# A minibinder for cytidylate kinase, edit by edit

Target, cytidylate kinase: MVEIICISGLVGSGKDSVADVVAERLKYHRVRLTFKDAAQRMGITLMEYHAYVEKDLTIDKEFDKMQIKEARKTDSILSTWLSGWLVKDAAIRVWLEASSKARAERISKRDGMSKAKALKHVNERDMHNRGRYMALYGVDIYDHSNFDIIINTEKYSVDQIADIVVAAYRSRKR

Starting binder: MSEADEKLVEKIFKELLSEYRDTPDYDPDNPSPTPPYAKFARRAIELIRRDISSITDDEIEELLELFEDYAKND

Backbone model:
């Protein structure tokens, strides 16, 4: 049976960095579909794909489904926004917790924008995404009751968080 | 494409991605195929077709892949 580890978190939570390290340590497939991959799977050009995306709000949902289908092919790490809600048979579902301030500081440093601008973007995106995912999927991204483990990323490095995830995964398999 | 064409493409991409990055739809960790993203990607191609009249459909496909790469990395 294919093992899928889901790592989720809000914008700037570090979910992709943690997913990369976990995938490297377990030698699991790191799911990273591109829009070109999606277009190819639909049998259309990338230009045609974007024309559909512009006109059809459900294409984002289909892209999420494609990534989940890819994750089911082999033991894998999936770090999309919704993976912890959509992959009900995941081996483990991890939520990475971080305050808006902490996430803004990370984005500010990474993207070279001011802390104030980064905080504004983080707050706007959180509100937008909460509303969007409720409308499209009936999912409240602030309800983490579906997750098996919640890790406060403000207290740990990426490597330490990956250690915790791998340990929790291996403990649960036993 | 010429070196001048490549610089023009880079300028167009940077300008449009700057606008996209200020929208609430932008996710630097994992861009999603949403109407706002697609609108900026298609607008970039419109400008490229206007300014580089010799550009081919195959080159446009490659540029759309590059646009996604730019969106993920700042």
């Amino acid at each position: 049976m294919v093992e899928i580890i889901c790592i989720s978190g809000l914008v700037g939570s570090g979910k992709d960095s943690v997913a990369d390290v976990v995938a490297e340590r377990l030698k699991y497939h790191r799911v990273r579909l591109t829009f070109k991959d999606a277009a190819q799977r639909m049998g259309i050009t990338l230009m045609e794909y974007h024309a559909y995306v512009e006109k059809d709000l459900t294409i984002d949902k289909e892209f999420d489904k494609m990534q989940i289908k890819e994750a089911r092919k082999t033991d894998s790490i999936l770090s999309t926004w919704l993976s912890g809600w959509l992959v009900k048979d995941a081996a483990i579902r991890v939520w990475l917790e971080a305050s808006s301030k902490a996430r803004a500081e990370r984005i500010s440093k990474r993207d070279g924008m001011s802390k104030a601008k980064a905080l504004k973007h983080v707050n706007e995106r959180d509100m937008h995404n909460r509303g969007r995912y409720m409308a499209l999927y009936g999912v409240d991204i602030y309800d983490h009751s579906n997750f098996d483990i919640i890790i406060n990323t403000e207290k740990y490095s990426v490597d330490q968080i990956a250690d915790i995830v791998v340990a929790a995964y291996r403990s649960r398999k036993r | 494409m010429s070196e001048a064409d490549e610089k023009l493409v880079e300028k167009i991409f940077k300008e449009l991605l700057s606008e996209y990055r200020d929208t609430p739809d932008y996710d630097p960790d994992n861009p999603s195929p949403t109407p706002p993203y697609a609108k900026f990607a298609r607008r970039a191609i419109e400008l490229i077709r206007r300014d580089i009249s010799s550009i081919t459909d195959d080159e446009i496909e490659e540029l759309l892949e590059l646009f996604e790469d730019y969106a993920k990395n700042d």

The binder has 74 residues and three helices. The end of its first helix and the long loop that follows lie along target Lys117, Arg125 and His128, then pass target Lys15 and Arg110 to reach target Phe35. Its second and third helices meet the stretch of target from Thr34 to Leu57.

All structures and binding outcomes here are computed from models of the complex, not measured. Each variant is compared with the baseline, the best design up to that point.

## Glu65Leu

Binder Glu65, in the third helix, rests against target Lys36. For the Glu65Leu variant, the interface is predicted to bind far worse, and the model finds no reliable placement for the binder. Leucine may forfeit a favorable attraction between the acid and the lysine.

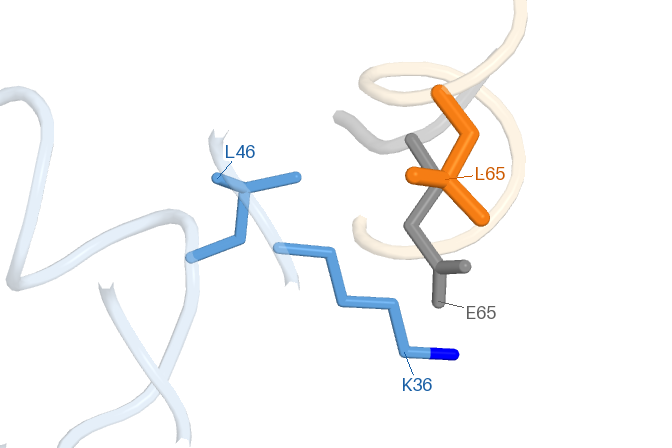
Glu65Leu near target Lys36 and Leu46, with the old side chain gray, the new one orange and target residues blue. In every panel, a dashed line is a polar contact in that particular model; the text follows the consensus of the predictions, so the two can differ.

## Pro33Ala

Binder Pro33, in the long loop, nestles among target Phe35, Tyr49, Val53, Ile59, Asp60 and Phe63. In the presence of Pro33Ala, predicted binding appears greatly diminished, with no dependable docked structure. Alanine probably fills this largely hydrophobic pocket less well and leaves the loop more flexible.

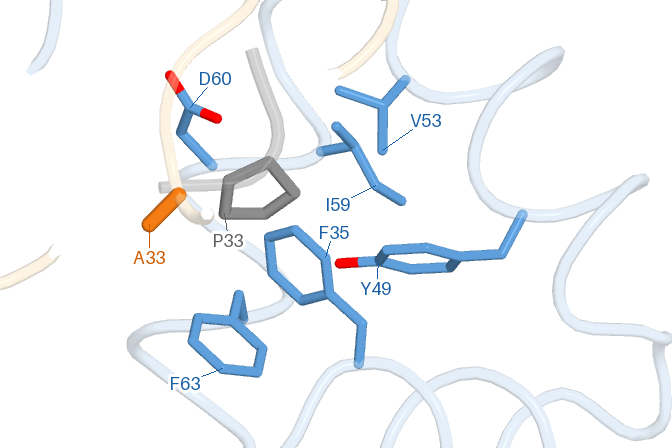
Pro33Ala with target Phe35, Tyr49, Val53, Ile59, Asp60 and Phe63.

## Lys39Leu

Binder Lys39, in the second helix, only grazes target Glu54. Once Lys39Leu is made, the binder is expected to grip far more loosely, and its position becomes uncertain. Lost charge attraction could contribute, but so faint a contact hardly explains the drop.

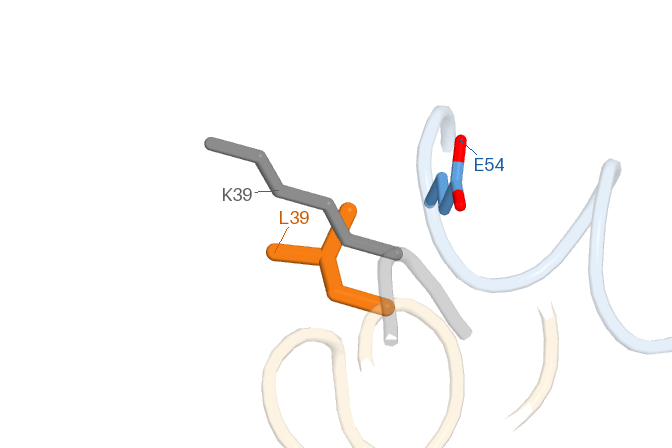
Lys39Leu beside target Glu54.

## Glu65Arg

This edit reverses the charge of binder Glu65, the neighbor of target Lys36. The Glu65Arg interface is predicted to bind far worse, and no trustworthy arrangement emerges. Since leucine also fares poorly, the acid itself seems to matter, and arginine may additionally repel the lysine.

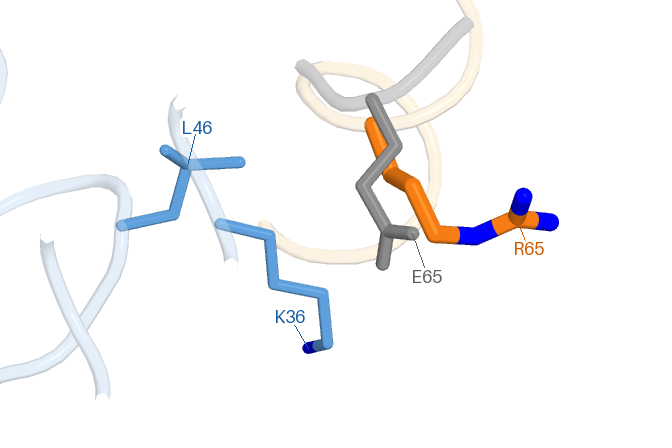
Glu65Arg near target Lys36 and Leu46.

## Ala41Asn

Binder Ala41, in the second helix, sits against target His50. With Ala41Asn, modelled binding appears much diminished, and the complex cannot be placed with confidence. A larger, polar side chain may fit badly here, and asparagine also favors helices less than alanine does.

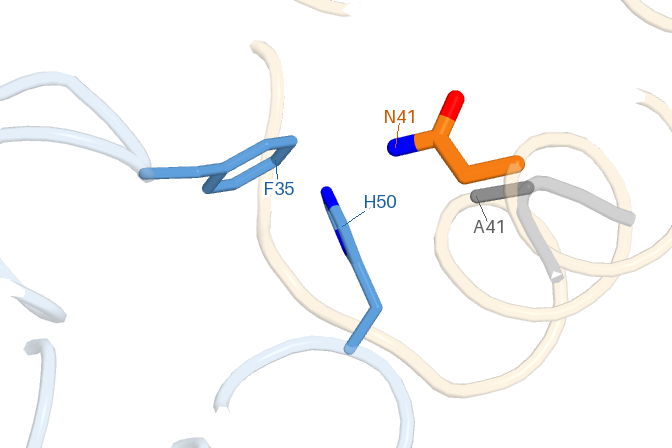
Ala41Asn near target Phe35 and His50.

## Glu68Trp

Binder Glu68, in the third helix, lies against target Thr34 and Phe35 and hydrogen-bonds to the latter's backbone. Once Glu68Trp is made, the predicted grip is far looser, with no convincing binding geometry. Tryptophan likely cannot reproduce that bond and may crowd the surface.

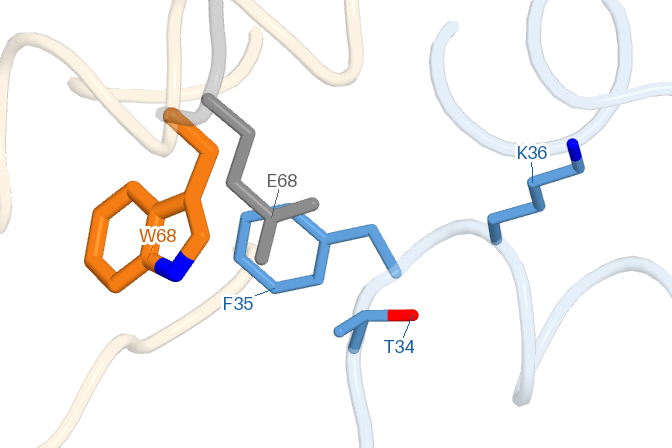
Glu68Trp with target Thr34, Phe35 and Lys36.

## Thr34Ser

Binder Thr34, in the loop, brushes target Val53, Asp60 and Arg132. For the Thr34Ser variant, the interface is predicted to bind about the same, so threonine stays. Serine makes the same light contacts, suggesting that the missing methyl group contributes little.

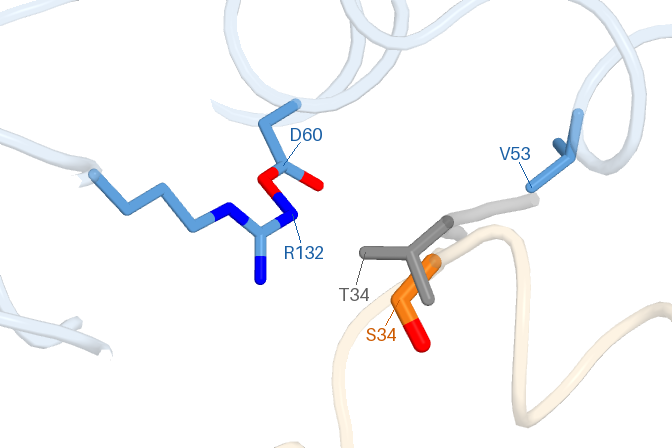
Thr34Ser near target Val53, Asp60 and Arg132.

## Pro28Met

Binder Pro28, in the loop, presses on target Val11 and Arg110. In the presence of Pro28Met, predicted binding appears diminished. Methionine keeps Arg110 but trades Val11 for target Ile107. Binder Ser32 gains hydrogen bonds to target Asp60 and Arg132, while binder Pro33 loses target Val53 and binder Ala38 loses target Glu54. Removing the rigid ring may let the loop settle less favorably.

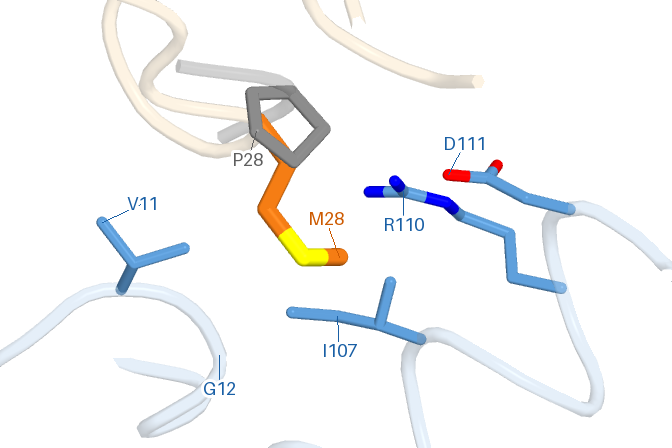
Pro28Met with target Val11, Gly12, Ile107, Arg110 and Asp111.

## Asp22Glu

Binder Asp22, at the end of the first helix, forms a salt bridge with target Lys117. Once Asp22Glu is made, the binder is expected to grip more tightly, and this variant becomes the baseline. Glutamate keeps the bridge and adds a hydrogen bond to target His121, although binder Asp25 loses its bond to target His128. The extra methylene plausibly lets the acid reach both partners.

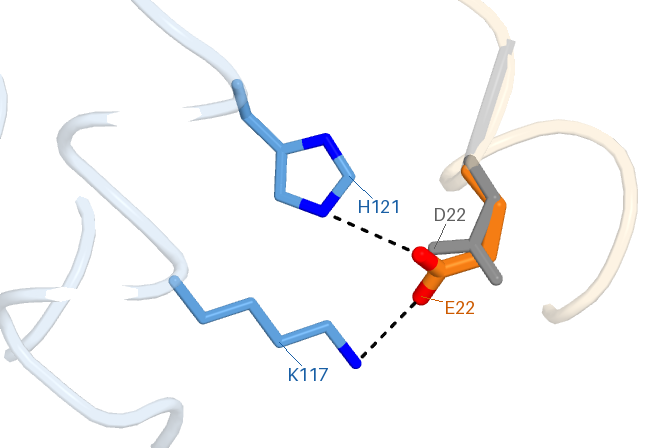
Asp22Glu with target Lys117 and His121.

## Asn30Asp

Binder Asn30, in the loop, makes only glancing contact with target Asp16. For the Asn30Asp variant, the interface is predicted to bind worse. The contact remains marginal, but two negative charges now lie near each other and probably repel.

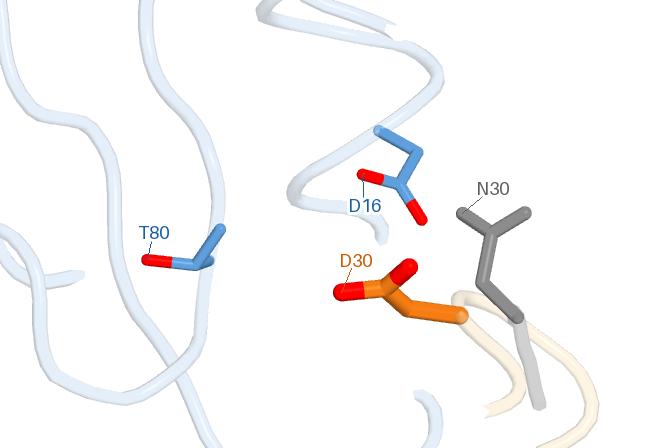
Asn30Asp near target Asp16 and Thr80.

## Ile45Val

Binder Ile45, in the second helix, leans on target Met47. With Ile45Val, modelled binding appears sharply diminished. Valine scarcely reaches Met47, and binder Arg42 loses its own contact with that residue. Binder Ile60 moves against the methionine and binder Asp25 regains target His128, but these apparently do not make up for the looser hydrophobic packing.

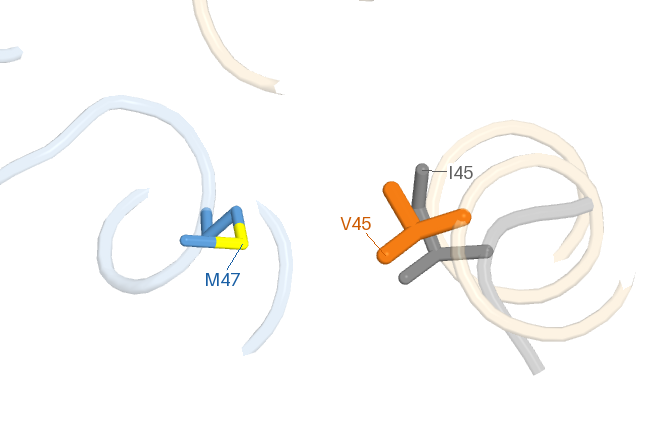
Ile45Val beside target Met47.

## Ile60Lys

Binder Ile60, in the third helix, has no persistent contact with the target. Once Ile60Lys is made, the expected grip is far looser, and the model cannot settle on a bound position. Direct contacts do not explain this; a charge here might disturb the binder's own helix packing.

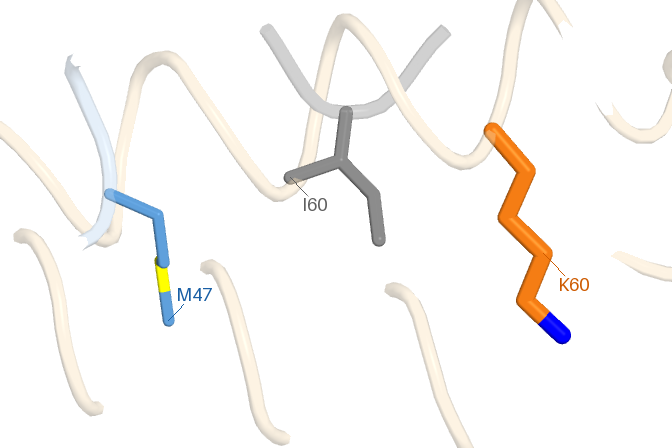
Ile60Lys, overlaid on the baseline structure, near target Met47.

## Ser32Lys

Binder Ser32, in the loop, lightly touches target Phe35, Asp60 and Arg132. The Ser32Lys interface is predicted to bind no differently to speak of, and the edit is not kept. Lysine lies against target Asp60 and forms a salt bridge with target Asp64. The cost of ordering and desolvating its flexible chain may cancel that gain.

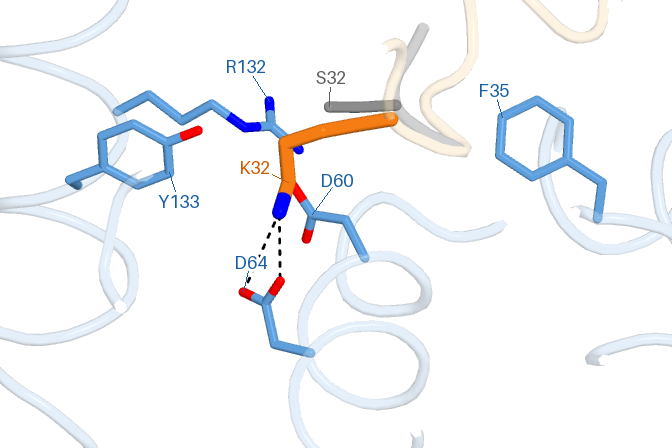
Ser32Lys with target Phe35, Asp60, Asp64, Arg132 and Tyr133.

## Arg42Met

Binder Arg42, in the second helix, covers target Met47, His50 and Ala51 and forms a salt bridge with target Glu54. In the presence of Arg42Met, predicted binding appears enhanced, and the edit joins Asp22Glu in the baseline. Methionine gives up the bridge but keeps the packing. Binder Pro28 gains contact with target Arg125, while binder Ala41 eases away from target His50. This patch seems to suit a nonpolar chain better than a charged one.

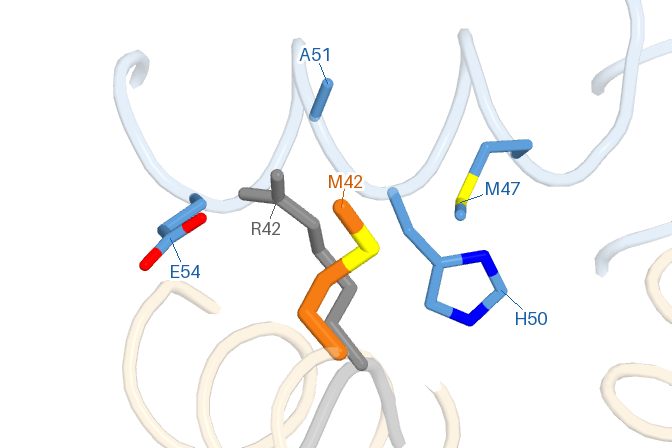
Arg42Met with target Met47, His50, Ala51 and Glu54.

## Ala41Gly

Binder Ala41 now only skims target His50. Once Ala41Gly is made, the binder is expected to grip far more loosely. The local contact stays faint, but amid other shifts binder Pro28 loses target Val11 and Arg125, and binder Asp29 loses its salt bridge to target Lys15. Glycine, like asparagine, is a poor helix former, so alanine may serve mainly to steady the fold.

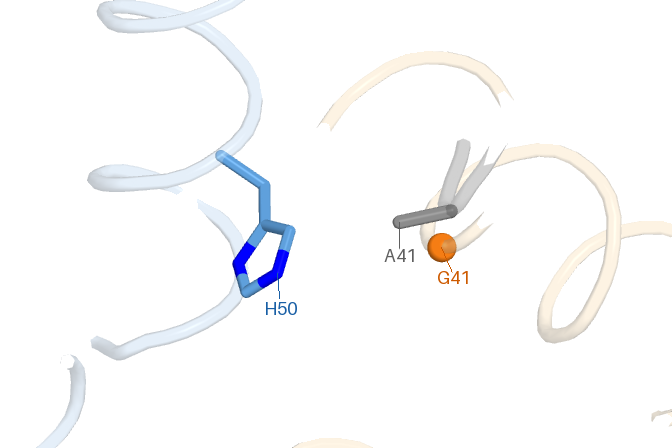
Ala41Gly beside target His50.

## Pro31Ile

Binder Pro31, in the loop, rests on target Phe35. For the Pro31Ile variant, the interface is predicted to bind far worse. Isoleucine holds no lasting contact, and the binder shifts. The backbone hydrogen bond of binder Arg21 moves from target Arg125 to His121, which binder Glu22 releases. Proline probably shapes the loop as well as fitting the aromatic ring.

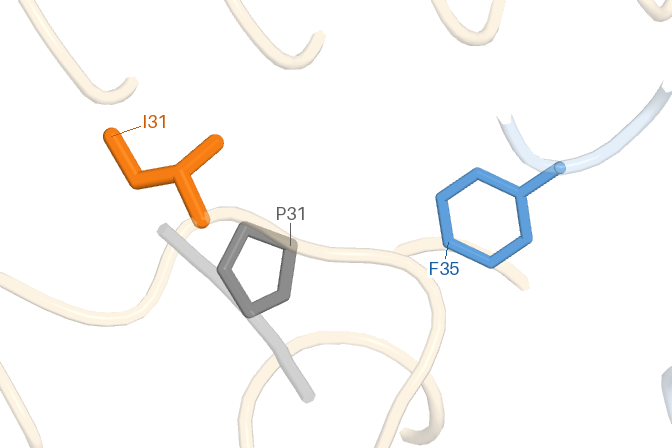
Pro31Ile beside target Phe35.

## Ser32Pro

Binder Ser32 still sits at the fringe of target Phe35, Asp60 and Arg132. With Ser32Pro, modelled binding appears greatly diminished. Proline retains only a slight touch on Phe35, and binder Tyr26 loses its backbone hydrogen bond to target Arg125. Placed between two existing prolines, it may force the loop into an unsuitable shape.

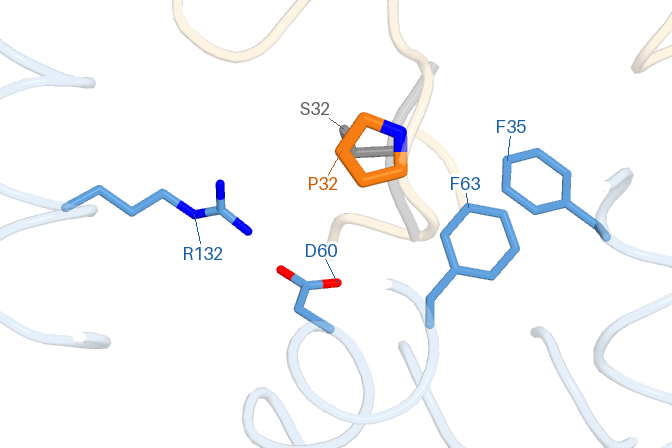
Ser32Pro with target Phe35, Asp60, Phe63 and Arg132.

## Ser32Arg

Here a long, basic side chain replaces binder Ser32 and its weak contacts with target Phe35, Asp60 and Arg132. Once Ser32Arg is made, the binder is expected to grip more tightly, and the edit is kept. Arginine forms salt bridges with target Asp60 and Asp64, and both packs against and hydrogen-bonds to target Tyr133. Binder Asn73 also meets target Arg110. The broad guanidinium group spans partners that lysine did not, which apparently outweighs the like charge of nearby target Arg132.

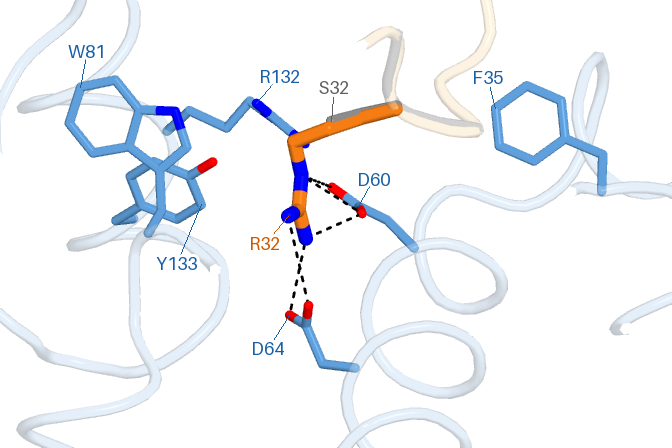
Ser32Arg with target Phe35, Asp60, Asp64, Trp81, Arg132 and Tyr133.

## The resulting design

The best design is Asp22Glu+Ser32Arg+Arg42Met. It is predicted to bind far better than the starting binder, and its interface is modelled with confidence.

Final binder: MSEADEKLVEKIFKELLSEYRETPDYDPDNPRPTPPYAKFAMRAIELIRRDISSITDDEIEELLELFEDYAKND

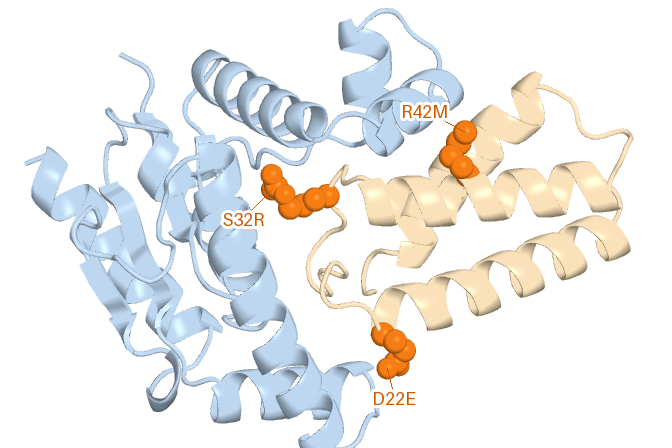
The final complex, with the target pale blue, the binder pale orange and the changed side chains as orange spheres.

## What this target wants from a binder

The predictions favor a loop with prolines at binder positions 28, 31 and 33, presented to target Val11, Phe35 and the pocket lined by Tyr49, Val53 and Phe63. Around target Met47 and His50 they favor nonpolar packing, with methionine at binder position 42 and the full length of isoleucine at 45.

Among charged groups, they favor glutamate at binder position 22 for target Lys117 and His121, and arginine at 32 for target Asp60, Asp64 and Tyr133. The binder's Glu65 is best left beside target Lys36, and its Glu68 at the backbone of target Phe35.

The models argue against an acid at binder position 30 near target Asp16, a proline at 32, and helix-weakening residues in place of binder Ala41. They also favor keeping binder Lys39 and Ile60, a reminder that a residue with little direct contact is not necessarily free to change.